User: The target is a RimM N-terminal domain-containing protein from Actinomycetota, possibly just one domain of it, and the design is an 89-residue minibinder.

Target sequence: MTNNKSYLIGKLGKPHGLQGYQYINIDKYFRNIKLNDVSVEIKNHSFIIENFKSHLKDRNLIKFKHINSIEEAENNRDLDIYISGKYRSLKNKELLPWPGFFINYELKNGEILLDYFYSSNLILCNVKKNDEVFVVSYDKDNFFYEDDILNLTIN

Starting design: MISSVLLLTEEQIKQIQKYLNSSPEELKEAIERAKKYEATEEEKELAKKYQKKLKEAKNEKEAAVNAHALKRLIIKAAVKLDEIEKKNQ

Predicted starting complex, target first:
């Protein structure tokens, strides 16, 4: 089953250098993930990521295929960037998918993943069950992902 | 009253603040509001549970989970009090 919904992952910043790189404020989940060849959407136009790398401690640079000048990068400044839900089924078995794909997602026993947030290097979730909300870390101790289905392992 | 269950030391408040993006003033204000809310026995038990788990946390993950759980109870109590007061005037 293909999920074609678009999910906000960040906002583009000013150009960096002369070759089409620019800054990006991106969800912390993606900061250290290889994004080469991933298709994203900016203002209803599709772009393919050519390079994505860290720059200084808390910033990232992104380069899109066919955006090769400072002027071209400037056209995307301050615009929101989205990822397709088709990337929910990434083949890296060592990671859970980005939790942003699962906002308001119903888990096996009727729990609902309401949202997620960061606490230092941890990803935490608010999960609702029977009108109660509890906090659980978003990791393989508490979740497993198989066949495009996310479930809790705690119960 | 949730205030009797949330007799938080300054050290416990600092622990909660460590894992939050809110200012110390915002957290203290929410705690003062929550103190005026009369909690159910179930809510009191839950607050005691998270306070104990935070005190006994063995690692950063356990501390963060329970600090955020406690924050949620504090905010929920403050919101419930605001709703009660809105209905009264």

How does the design sit?

Advisor: All structures and binding changes here come from computation, not experiment. The binder lays helix 4 against the target's strands. Binder K61 rests on target L122 and S137 and forms salt bridges with D139 and D141. Further along the helix, V65 meets target V135, H68 lies against F117, S119 and L124, and R72 touches V133.

User: What does H68L do in helix 4?

Advisor: The variant is predicted to bind far worse. Histidine lies against target F117, S119 and L124, whereas leucine yields no reliable pose. A flat, partly polar ring probably suits this mix of greasy groups and a hydroxyl better than a branched hydrocarbon does. The starting design remains the baseline.

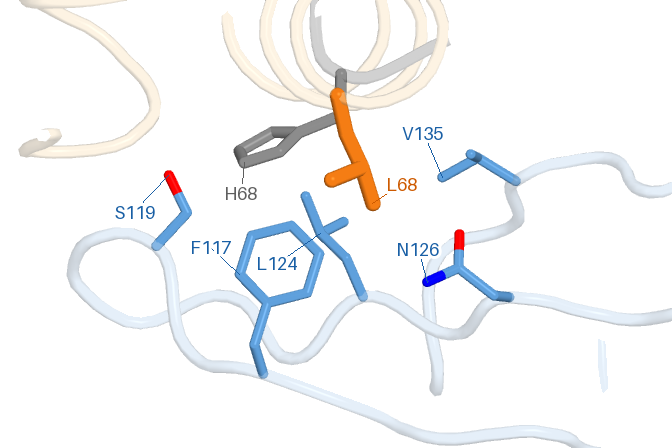
H68L near target F117, S119 and L124, with the old side chain gray, the new one orange and target residues blue. Throughout, dashed lines are the polar contacts of just the one model drawn; some don't hold up in repeat predictions, and the text doesn't count them.

User: And A64L, a turn earlier?

Advisor: Predicted binding is about the same. Alanine only grazes target S119, L122 and L124, while leucine settles against S119 and L122. There seems to be room for a larger side chain, but filling it brings no clear benefit, so A64 stays.

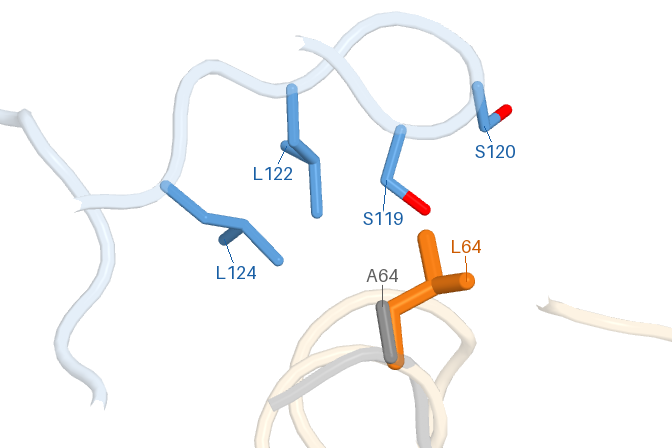
A64L beside target S119, S120, L122 and L124.

User: What about L8E, in the binder's N-terminal loop?

Advisor: It is predicted to bind far better and becomes the baseline. L8 has no lasting contact with the target. With glutamate the pose shifts: E8 lies against target V133, and its backbone hydrogen-bonds to that of D131. Binder L6 now touches target E132 and forms a backbone hydrogen bond with V133, and L7 rests on D131, although H68 leaves target L124.

The loop thus lines up along the edge of a target strand, which probably supplies a second anchor. Because the new hydrogen bonds use the backbone, they don't explain why glutamate favors this arrangement.

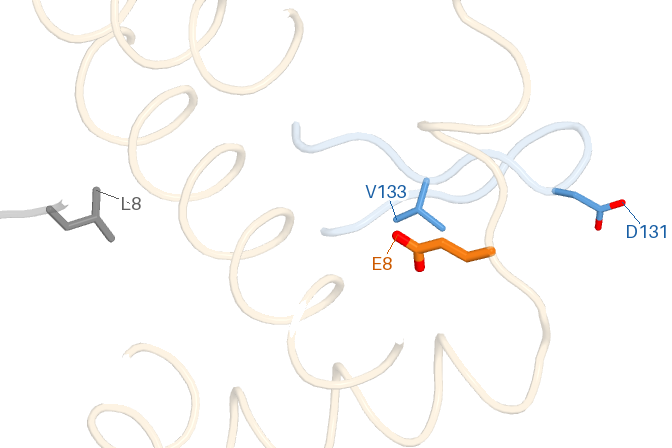
L8E with target D131 and V133, the old binder laid onto the new pose.

User: How does L7K fare next door?

Advisor: Binding is predicted to be worse, so L7 stays. Leucine lies against target D131 and E132. Lysine might seem a natural partner for those acids, but it makes no steady contact. The pose moves, and the backbone bonds from binder L6 and E8 disappear, despite new hydrogen bonds from Y19 and H68 to target S119. Leucine's packing may help hold the loop in place.

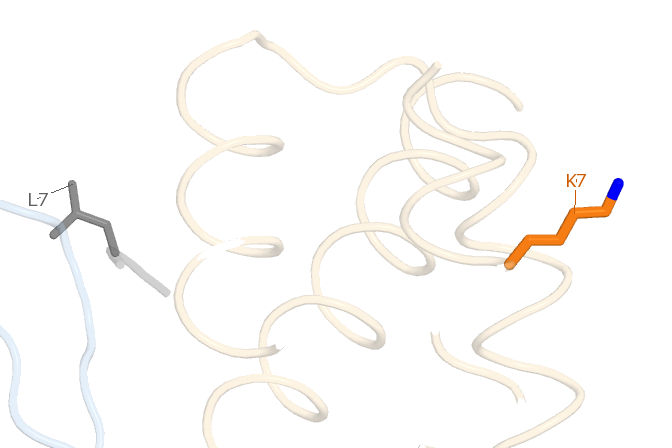
L7K, with the old binder laid onto the new pose.

User: What happens with E8R?

Advisor: This variant is predicted to bind far worse, and E8 is kept. Arginine loses glutamate's contacts with target D131 and V133, and binder L6 and L7 let go too. In the shifted pose, binder Y19 and N21 hydrogen-bond to target S119 and Y118, apparently without making up the loss. As at position 7, a positive charge near the acids does not secure the loop.

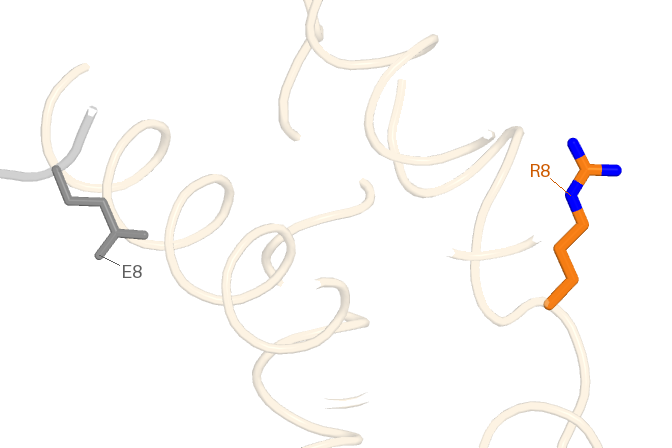
E8R, with the earlier binder superimposed on the new pose.

User: And E60L, in helix 4?

Advisor: The prediction is worse binding, so the baseline stands. E60 hydrogen-bonds to target S120 and leans on L122. Leucine cannot make that bond and only brushes L122. The pose changes and binder L6 and L7 lose their hold, which suggests that this polar contact helps position the whole binder.

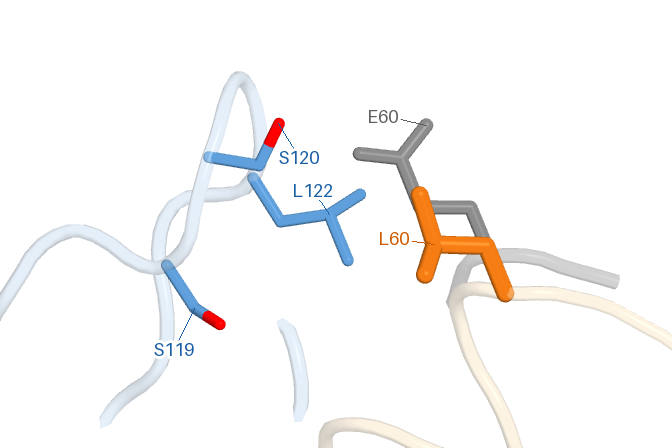
E60L beside target S119, S120 and L122.

User: What does V65Q do on the same helix?

Advisor: It is predicted to bind worse, and V65 stays. Valine sits on target V135. Glutamine instead reaches V136 and hydrogen-bonds to S137, including its backbone. Meanwhile binder H68 trades target V135 for S119 and L124, and L6 loses its backbone bond to V133. Exposed polar groups already bond to water, so the new bonds may be worth less than the hydrophobic fit they replace.

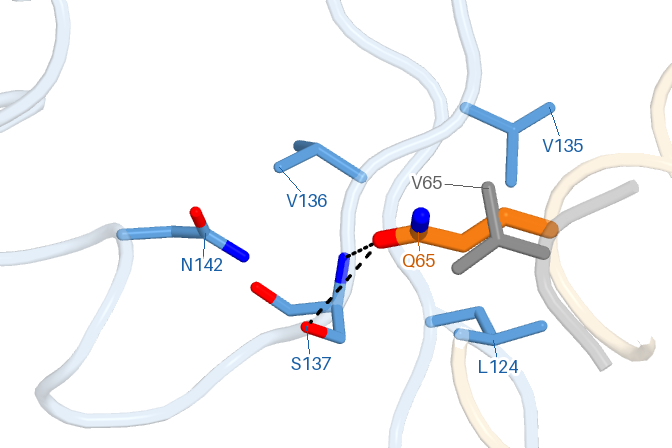
V65Q among target L124, V135, V136, S137 and N142.

User: What about Q17E, in helix 1?

Advisor: Worse binding is predicted, so Q17 is retained. Glutamine touches target D115 and hydrogen-bonds to it. Glutamate has nearly the same shape, but lacks the amide donor and puts a negative charge close to the aspartate. Repulsion is the likely cost.

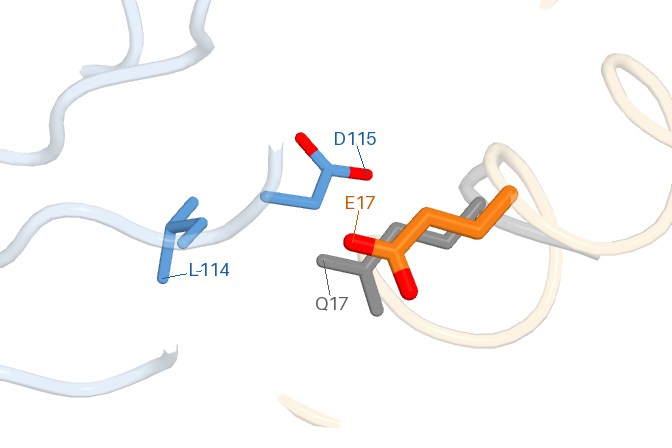
Q17E next to target L114 and D115.

User: And K61L, in helix 4?

Advisor: The variant is predicted to bind far worse and is set aside. Lysine lies against target L122 and S137 while its charged tip pairs with D139 and D141. With leucine, no dependable pose emerges. Leucine offers hydrocarbon for packing but nothing for the acids, so the salt bridges look central to docking.

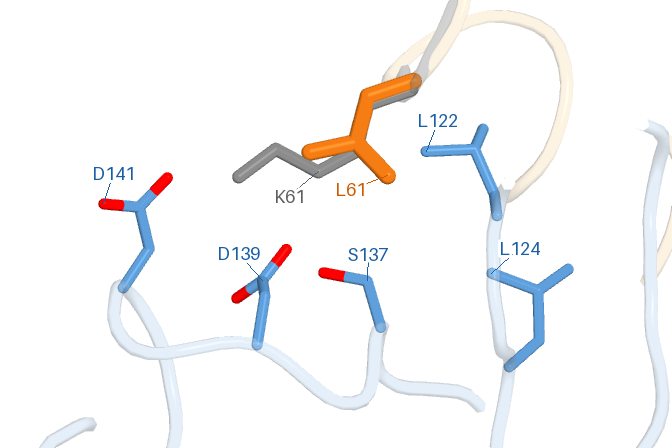
K61L with target L122, L124, S137, D139 and D141, the variant laid onto the earlier design's pose.

User: How does E8Q compare with the baseline?

Advisor: It is predicted to bind worse, so E8 stays. Glutamine keeps the shape and could in principle make the same backbone bond to target D131, yet it holds neither D131 nor V133. The pose shifts, binder L6 and L7 detach, and Y19 and H68 bond to target S119. This hints that the negative charge matters, though no contact shows why.

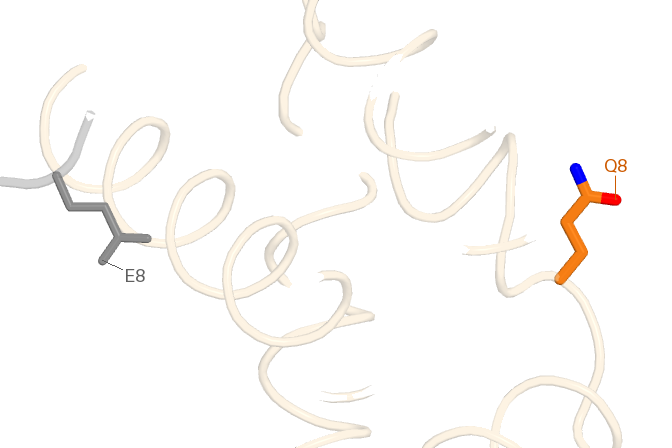
E8Q, with the old binder overlaid on the new pose.

User: What about E60W?

Advisor: Predicted binding is worse, leaving the baseline unchanged. Tryptophan lies against target S120 and L122 but lacks glutamate's hydrogen bond to S120. Again the pose moves and binder L6 and L7 come away. Leucine and tryptophan both give up that bond, so a hydrogen-bond acceptor appears more useful here than hydrophobic bulk.

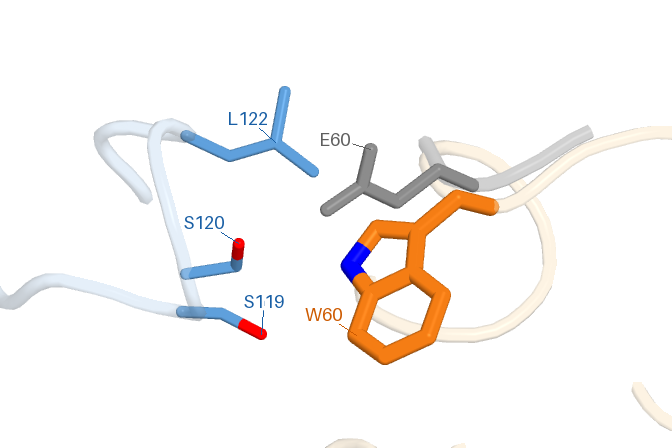
E60W beside target S119, S120 and L122.

User: And E8P?

Advisor: It is predicted to bind far worse and is not kept. The contacts with target D131 and V133 vanish, along with those of binder L6 and L7, as the pose shifts. Proline has no backbone NH and restricts the chain's shape, which may add to the cost. Like leucine, arginine and glutamine, it also lacks the negative charge.

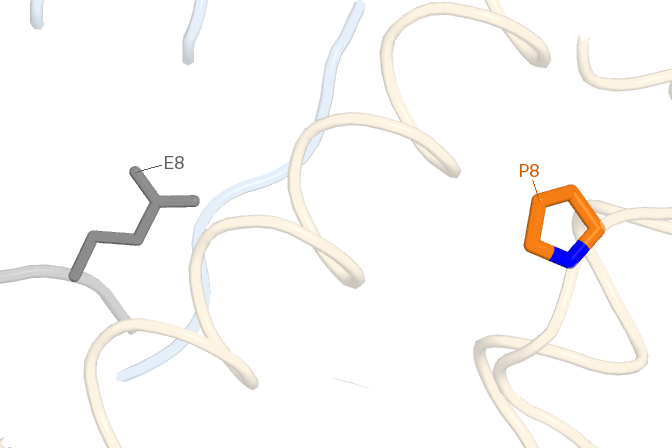
E8P, with the previous binder laid onto the new pose.

User: What does L20A do in helix 1?

Advisor: The variant is predicted to bind worse, so L20 stays. Neither side chain touches the target consistently. Even so, the pose changes: binder H68 engages target S119 and L124, while L6 and L7 lose their contacts. Leucine may support the binder's own fold, but the interface gives no direct explanation.

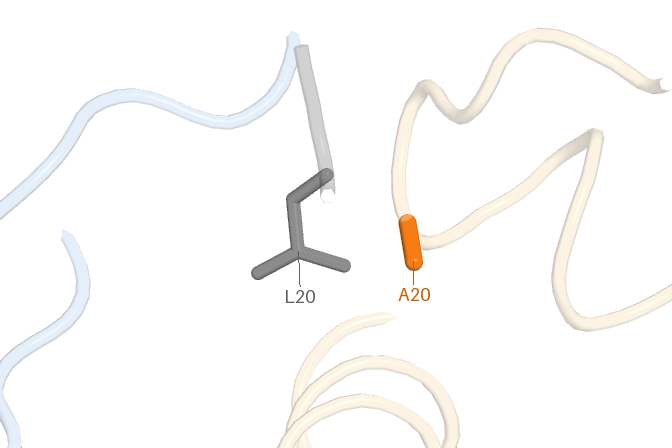
L20A, with the old binder superimposed on the new pose.

User: What about I2S, near the N terminus?

Advisor: Better binding is predicted, and the baseline becomes I2S+L8E. Neither isoleucine nor serine has a steady target contact, so the contacts don't account for the gain. A small polar residue may simply suit a loose chain end better than a greasy one.

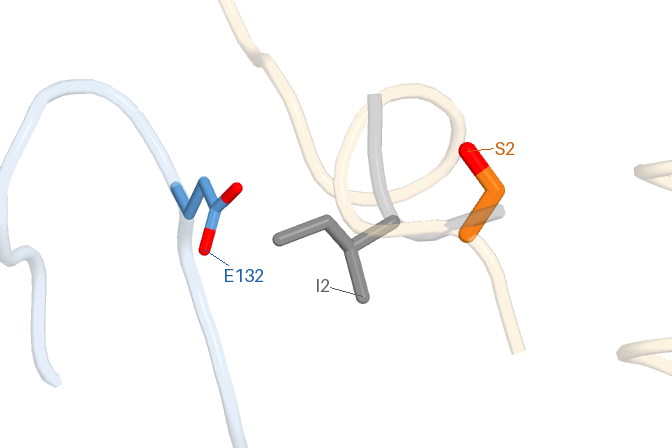
I2S near target E132.

User: How does L7K fare on this baseline?

Advisor: Here it is predicted to bind far worse, and L7 is kept. Lysine again gives up leucine's contacts with target D131 and E132. Binder L6 leaves E132, and the backbone bonds from L6 to V133 and from E8 to D131 are lost. Seeing this in both backgrounds strengthens the inference that L7 steadies the loop.

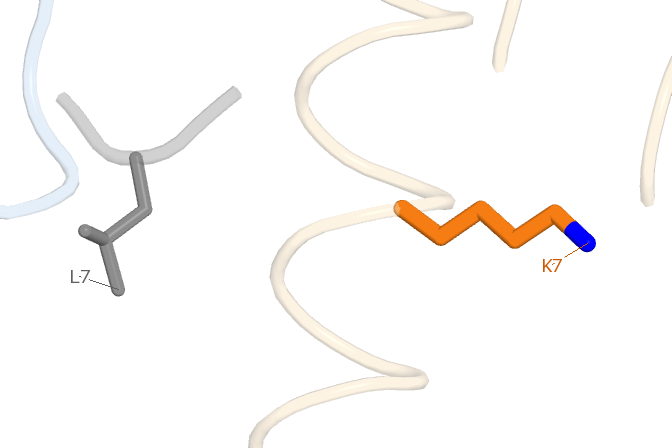
L7K, with the earlier binder overlaid on the new pose.

User: And V5K, in the same loop?

Advisor: It is predicted to bind worse, so V5 stays. Neither residue holds the target directly. Binder I13 gains contact with target K128 and N21 bonds to D115, but L6 loses E132 and V133, and R72 leaves N126. Valine favors extended backbones, so it may help its neighbor L6 line up with the target strand.

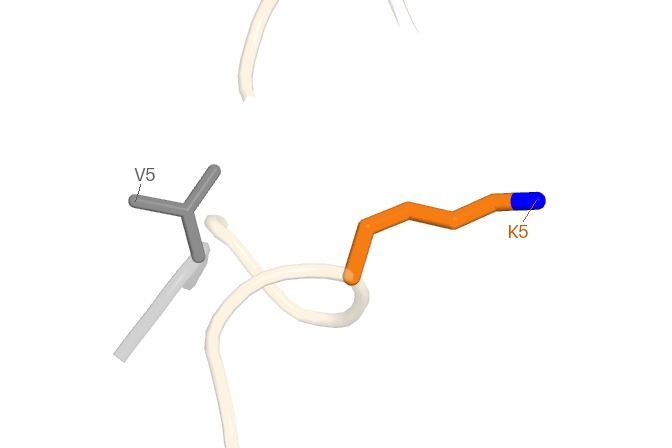
V5K, with the old binder laid onto the new pose.

User: What does A69S do in helix 4?

Advisor: The variant is predicted to bind better and becomes the baseline. Alanine rests on target V135, whereas serine only skims it. Serine adds a hydroxyl but no new hydrogen bond to the target, so the contacts leave this gain unexplained.

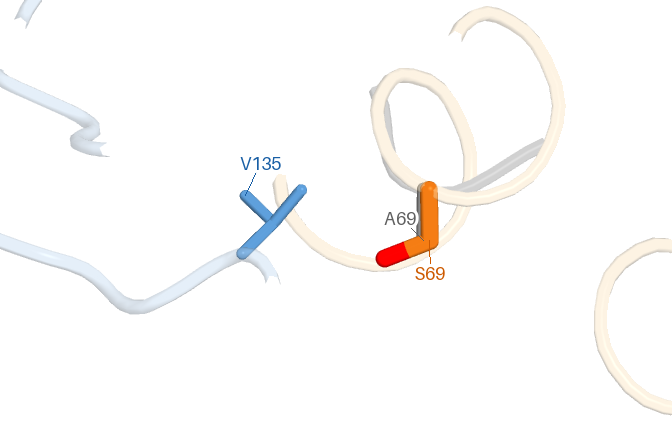
A69S beside target V135.

User: Which design comes out best overall?

Advisor: I2S+L8E+A69S, which is predicted to bind far better than the starting design, with a confidently modelled interface. L8E gives the largest step.

Final design: MSSSVLLETEEQIKQIQKYLNSSPEELKEAIERAKKYEATEEEKELAKKYQKKLKEAKNEKEAAVNAHSLKRLIIKAAVKLDEIEKKNQ

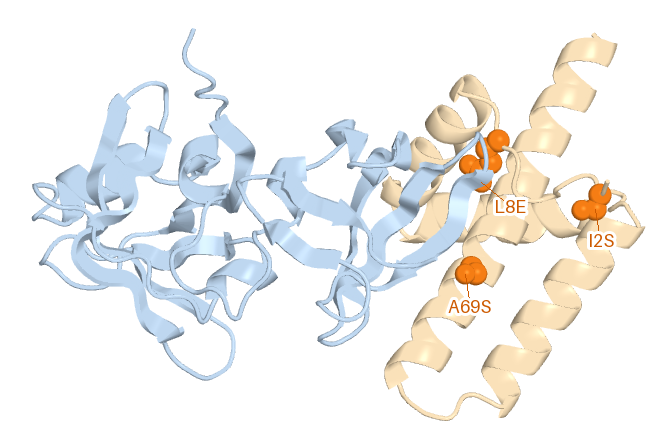
The whole final complex, with the target pale blue, the binder pale orange and side chains that differ from the start as orange spheres.

User: What does this target want from a binder?

Advisor: The predictions favor two anchors. The first is helix 4 across the target's strands. It wants a positive side chain at binder position 61 for target D139 and D141, an acceptor such as E60 for S120, and a compact hydrophobe such as V65 on V135. H68 supplies a polar ring that meets F117 and L124 and hydrogen-bonds to S119, while R72 meets V133 and bonds to N126.

The second is the N-terminal loop along target D131 to V133, held by backbone bonds from binder L6 and E8. The predictions favor valine at 5, leucine at 7 and glutamate at 8. In the final model, binder S4 also bonds to target E132, and I13 covers L114 and V133. Serines at binder positions 2 and 69 and leucine at 20 are favored for reasons the contacts don't reveal.

The predictions argue against the hydrophobic replacements tried at binder positions 60, 61 and 68, glutamine at 65, an acid facing target D115, and lysine at 5 or 7, arginine at 8 or proline at 8. Extra contacts elsewhere do not compensate in any variant that loosens the loop.